# Substitutions in a minibinder against a Flavobacteriaceae response regulator

The target was a response regulator from Flavobacteriaceae.

Target sequence: MTDKILVIDDDPIIRKLTQRLLKIAEFSDESQVFTNGFDALVYLKQEHHSDVRFVIFLDINMPKMNGWEFLEQLEKENFDYNMSIFLITSSVDQNDHFRAKVNTAVRDIITKPFTLKKLKSLKSII

Starting binder sequence: MSEEERARDFEELVEFIVELFKEERRNSGGDERAVERKYRTLYRFAEAEGLAPYFLRFIKEVEAR

All structures and outcomes below were computed, and none has been confirmed by measurement.

## 1. E49D

E49D, placed in the starting binder, seemed favorable to predicted binding. On binder helix 2, the glutamate had rested against target T115 and hydrogen-bonded to the backbone of target L116. Aspartate did both with one less methylene, and binder I17 now met target L17. The shorter side chain may have held the same bond with less flexibility to lose. This design became the parent sequence.

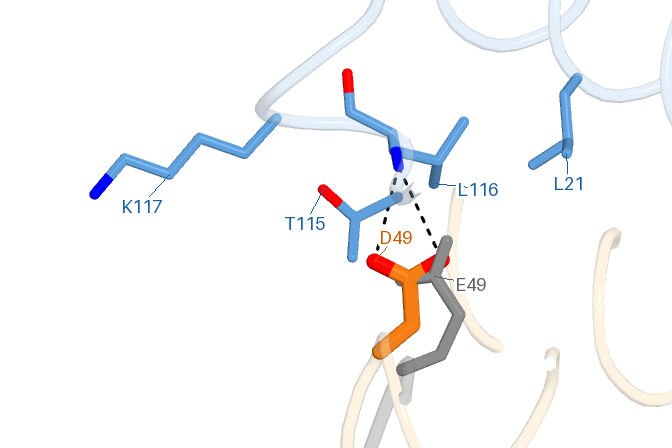
E49D beside target L21, T115, L116 and K117, with the old side chain in gray, the new one in orange and the target's residues in blue. The close-ups each come from a single predicted structure, whose polar contacts are dashed; a bond that most other predictions lack is treated as absent in the text.

## 2. E23Q and E24D

In silico, E23Q with E24D sharply lowered the predicted affinity. On binder helix 1, E23 had made no lasting contact, whereas E24 lay against target I13 and formed a salt bridge with target K16. A shorter acid might struggle to reach that lysine, but the variant could not be placed reliably on the target, so the cause remained uncertain. Neither substitution was kept.

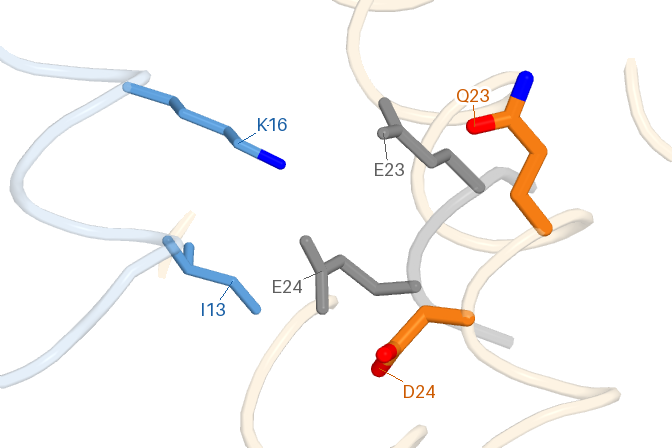
E23Q and E24D superimposed on the earlier design's pose, near target I13 and K16.

## 3. K38Q and D49E

With K38Q and D49E, both on helix 2, modelled binding went down. Glutamine touched target I13 as lysine had, and the restored glutamate kept the backbone bond to target L116. That leucine gained packing from binder D9 and E49 but lost binder F10, while binder I17 and R44 left target L17 and P113, respectively. The result fitted the earlier preference for aspartate, though K38Q may have contributed. The parent sequence stood.

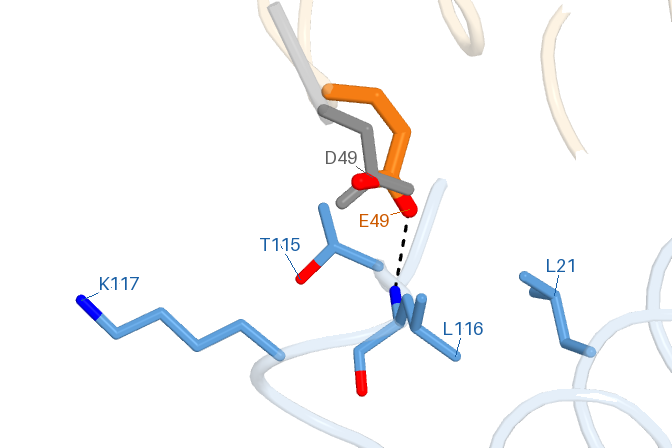
D49E with target L21, T115, L116 and K117.

## 4. L20V and L42I

The affinity of the L20V and L42I variant was estimated to be far below that of the parent sequence. On helix 1, valine kept target K16 but no longer reached target I13. On helix 2, isoleucine only grazed target I13 and L17, where leucine had packed. Binder F10, L13 and I17 lost contacts too. Both new residues are β-branched and may have suited these helical sites poorly. The pair was dropped.

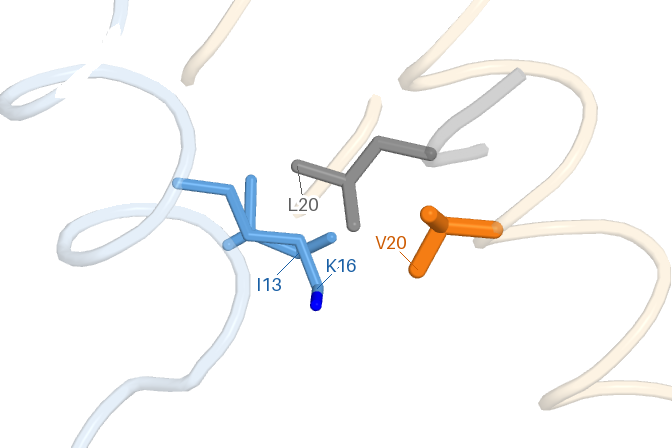
L20V near target I13 and K16, with the old binder superimposed on the new pose.

## 5. F45Y

If tested, F45Y was expected to come out level with the parent sequence. This helix 2 ring sat among target I14, L17, L21, P113 and F114, and tyrosine touched the same residues. The hydrophobic patch apparently tolerated the hydroxyl without gaining from it. Phenylalanine stayed in the parent sequence.

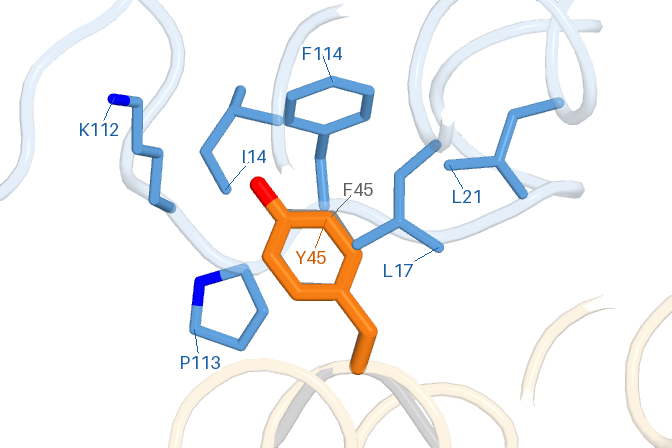
F45Y among target I14, L17, L21, K112, P113 and F114.

## 6. E5Q, I17L and F45Y

Predicted binding with E5Q, I17L and F45Y improved. On binder helix 1, position 5 had no stable contact before or after, and position 17 lay against target L17 as either isomer. The ring at binder position 45 lost target F114, and binder L42 lost target I13, so the contacts did not explain the gain. Since F45Y alone had been neutral, the other substitutions or the combination probably mattered, perhaps through leucine's greater helix propensity. All three entered the parent sequence.

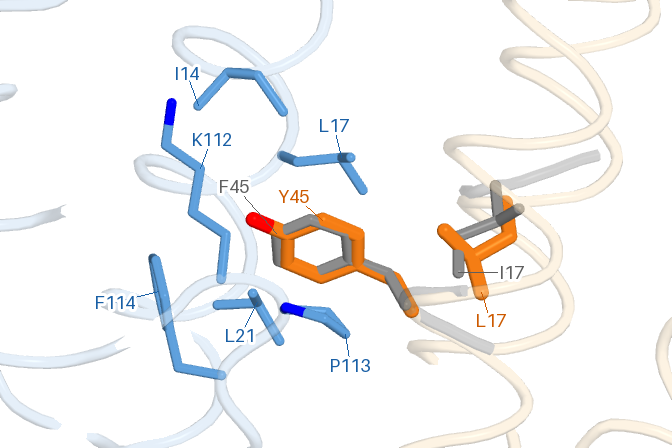
F45Y and I17L with target I14, L17, L21, K112, P113 and F114.

## 7. E24A, R44F and D49Y

E24A, R44F and D49Y together appeared strongly unfavorable to computed binding. Alanine gave up target I13 and the salt bridge with target K16. Phenylalanine, on helix 2, stayed against target P113 but could not replace arginine's hydrogen bond to the backbone of target K112.

Tyrosine added packing with target L21 and a bond to the backbone of target F114, and binder K38 paired with target D11. However, binder M1 and D9 lost their links to target K120, and binder E12 left target I24. The new contacts apparently did not offset the losses, and the design was set aside.

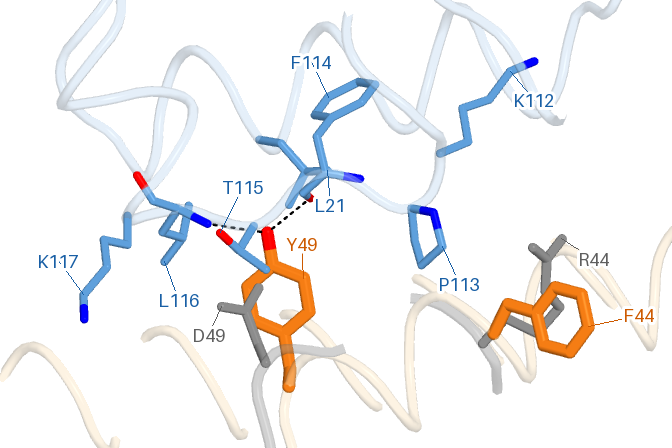
D49Y and R44F with target L21 and the stretch from K112 to K117.

## 8. M1S and P53E

M1S with P53E was not expected to alter affinity. Serine at the binder's N-terminus lost methionine's contact with target K120, and binder L20 left target K16. Position 53, on binder helix 3, made no persistent contact as either residue. The terminal methionine therefore looked dispensable, but neither substitution was adopted here.

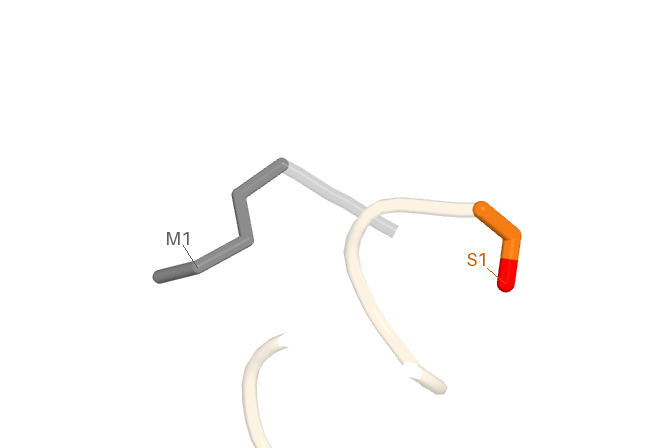
M1S, with the old binder superimposed on the new pose and no target residue near enough to draw.

## 9. M1S and K38A

With M1S and K38A, predicted binding went up. Serine again let go of target K120. Alanine only brushed target I13, against which lysine had packed, and binder L20 also lost that isoleucine. These losses offered no direct explanation. The earlier neutral design containing M1S pointed toward K38A without isolating it. Alanine may have steadied helix 2 in place of a long, flexible side chain. Both substitutions were carried forward.

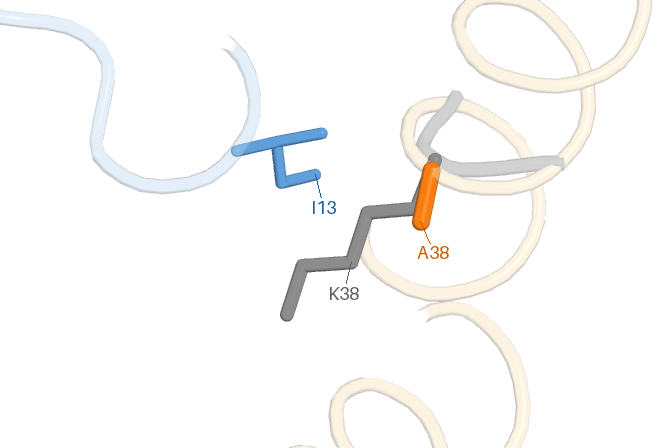
K38A beside target I13.

## 10. T41I

The T41I variant's affinity was estimated to be close to that of the parent sequence. Threonine on helix 2 had skimmed target I13 and I14, and isoleucine settled more fully against target I13. Extra hydrophobic contact here seemed to be worth little, and threonine was retained.

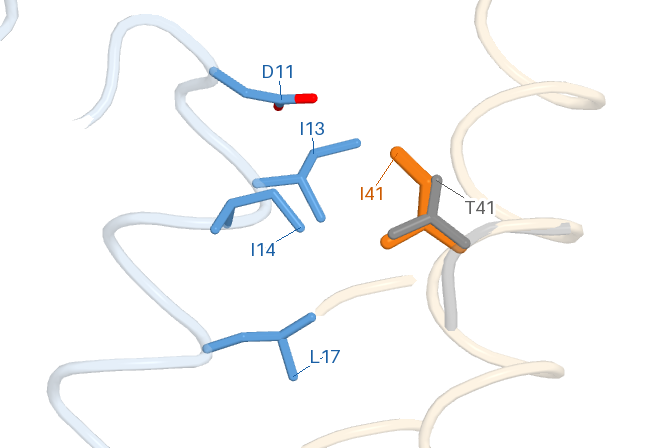
T41I with target D11, I13, I14 and L17.

## 11. F16L and Y45H

In a test, F16L with Y45H would be expected to fall far behind the parent sequence. Leucine on helix 1 kept target L17 and R20 but lost target K16. Histidine kept target L17 and P113 but lost target I14, L21 and F114. Binder E12 also lost its salt bridge with target R20. The smaller side chains probably covered the target's nonpolar surface less well, though their effects could not be separated. Both were discarded.

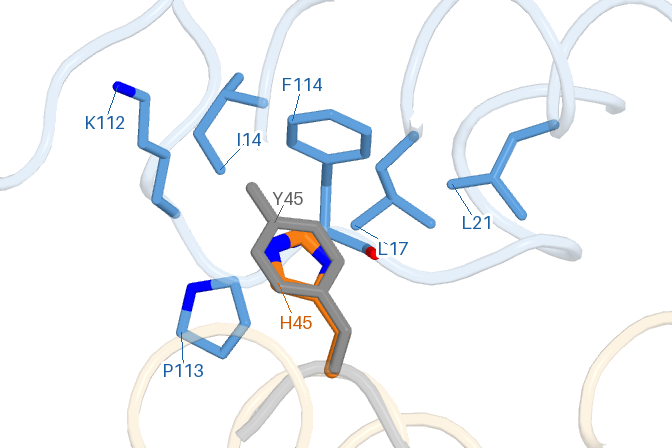
Y45H among target I14, L17, L21, K112, P113 and F114.

## 12. L20W

Modelled binding with L20W worsened greatly. Tryptophan lay against target K16 as leucine had, but the surrounding contacts shifted. Binder F10 and L13 lost target L116, and binder F16 lost target L17. In exchange, binder D9 reached target L116, and binder R37 and T41 met target I13. The bulky indole may have displaced helix 1 from its hydrophobic seat. Leucine stayed.

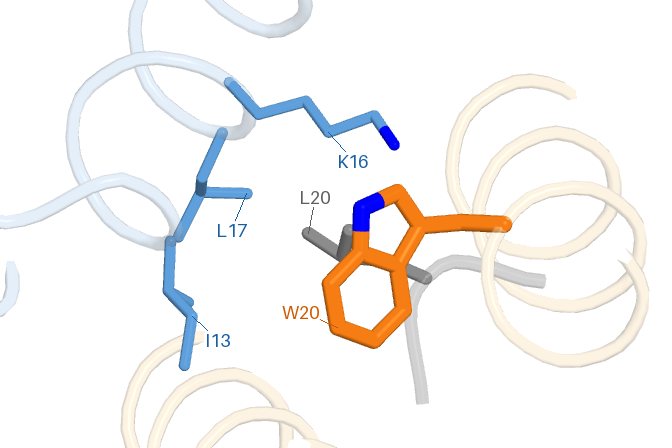
L20W with target I13, K16 and L17.

## 13. D9L, E24Q and R44M

Placed in the parent sequence, D9L, E24Q and R44M seemed unfavorable to predicted binding. They preserved packing against target I24, I13 and P113, respectively, but the salt bridges from binder helix 1 positions 9 and 24 to target K120 and K16 disappeared. This suggested that the acids' charges mattered, although no single substitution could be blamed. None was kept.

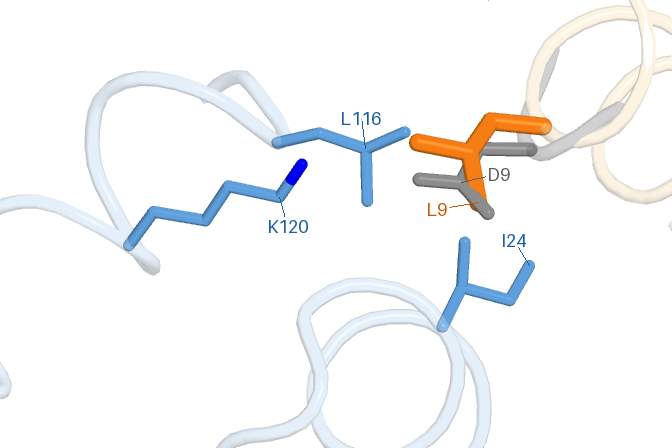
D9L with target I24, L116 and K120.

## 14. Y45L

In silico, Y45L was predicted to lower affinity severely. Tyrosine had spanned the target's helical residues I14, L17 and L21 and its loop residues P113 and F114. With leucine, no trustworthy bound arrangement emerged. Given that phenylalanine and tyrosine had performed alike, the site probably needed a broad aromatic ring, with hydrophobicity alone insufficient. The parent sequence kept tyrosine.

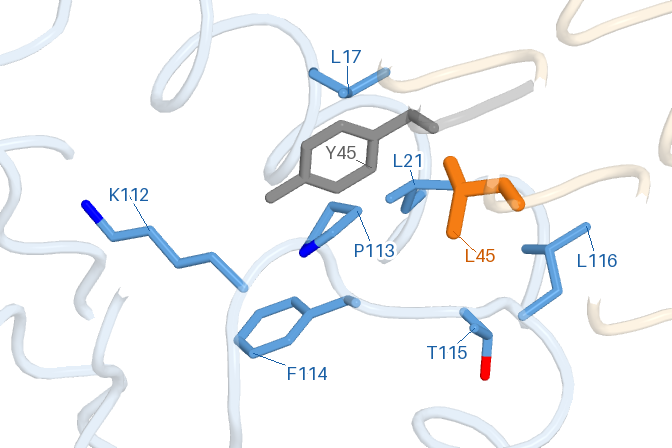
Y45L with target L17, L21 and the stretch from K112 to L116.

## 15. L13R and E24F

With L13R and E24F, computed binding went down steeply. Binder L13, on helix 1, had nestled among target L21, I24 and L116, and arginine scarcely reached the last of these. Phenylalanine kept target I13 but forfeited the salt bridge with target K16. Binder D9 and F10 also lost their contacts. Putting a charge at a nonpolar site and removing one beside a lysine could each have been costly. The design was dropped.

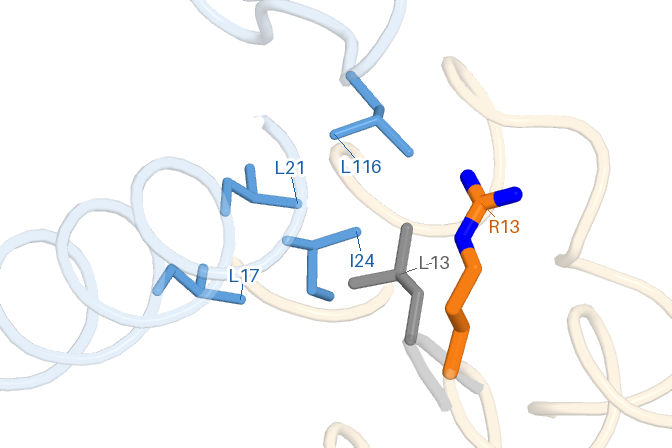
L13R with target L17, L21, I24 and L116.

## 16. L17G

The L17G variant's affinity was estimated to be much lower than that of the parent sequence. Glycine removed the contact with target L17, and binder F10 and L13 lost packing in the patch formed by target L21 and L116. Binder D9, R37 and T41 gained the same contacts as with L20W. Glycine may have both left a cavity and loosened helix 1, and it was not adopted.

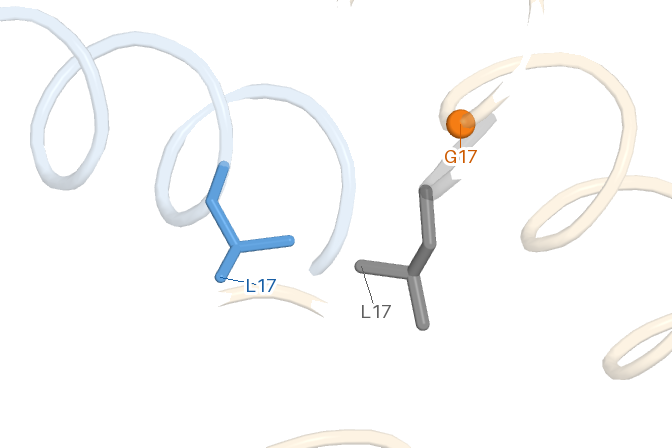
Binder L17G beside target L17.

## What the predictions favor

Design 9 was the best overall, carrying M1S, E5Q, I17L, K38A, F45Y and E49D. Its interface was modelled with confidence, and its predicted binding was far better than that of the starting binder.

Final binder sequence: SSEEQRARDFEELVEFLVELFKEERRNSGGDERAVERAYRTLYRYAEADGLAPYFLRFIKEVEAR

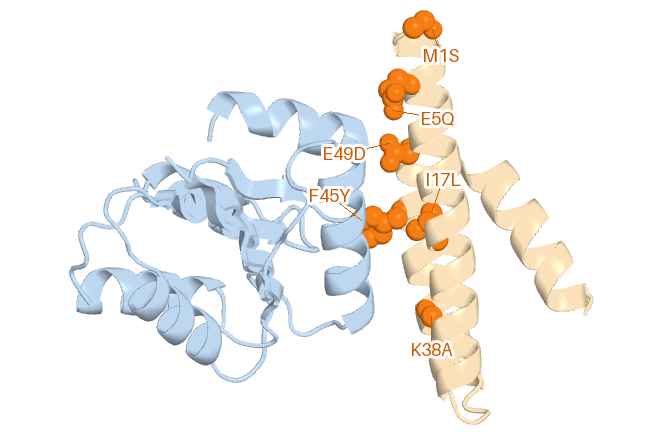
The whole final complex, with the target in pale blue, the binder in pale orange and the side chains that differ from the start as orange spheres.

The predictions favor a closely fitted hydrophobic center. Phenylalanine or tyrosine at binder position 45 bridges the target's helical patch and the loop around its P113. Binder L13, F16, L17, L20 and L42 cover the neighboring surface, with binder F10 against target L116. Around this center, acids at binder positions 9, 12 and 24 pair with target K120, R20 and K16, and aspartate at binder position 49 bonds to the backbone of target L116. Small residues suffice at binder positions 1 and 38.

They disfavor losing the ring at binder position 45, glycine at 17 and tryptophan at 20. On the less direct evidence of combined substitutions, they also argue against a charge at binder position 13, a smaller residue at 16, β-branching at 20 and 42, and replacing the acids at 9 and 24.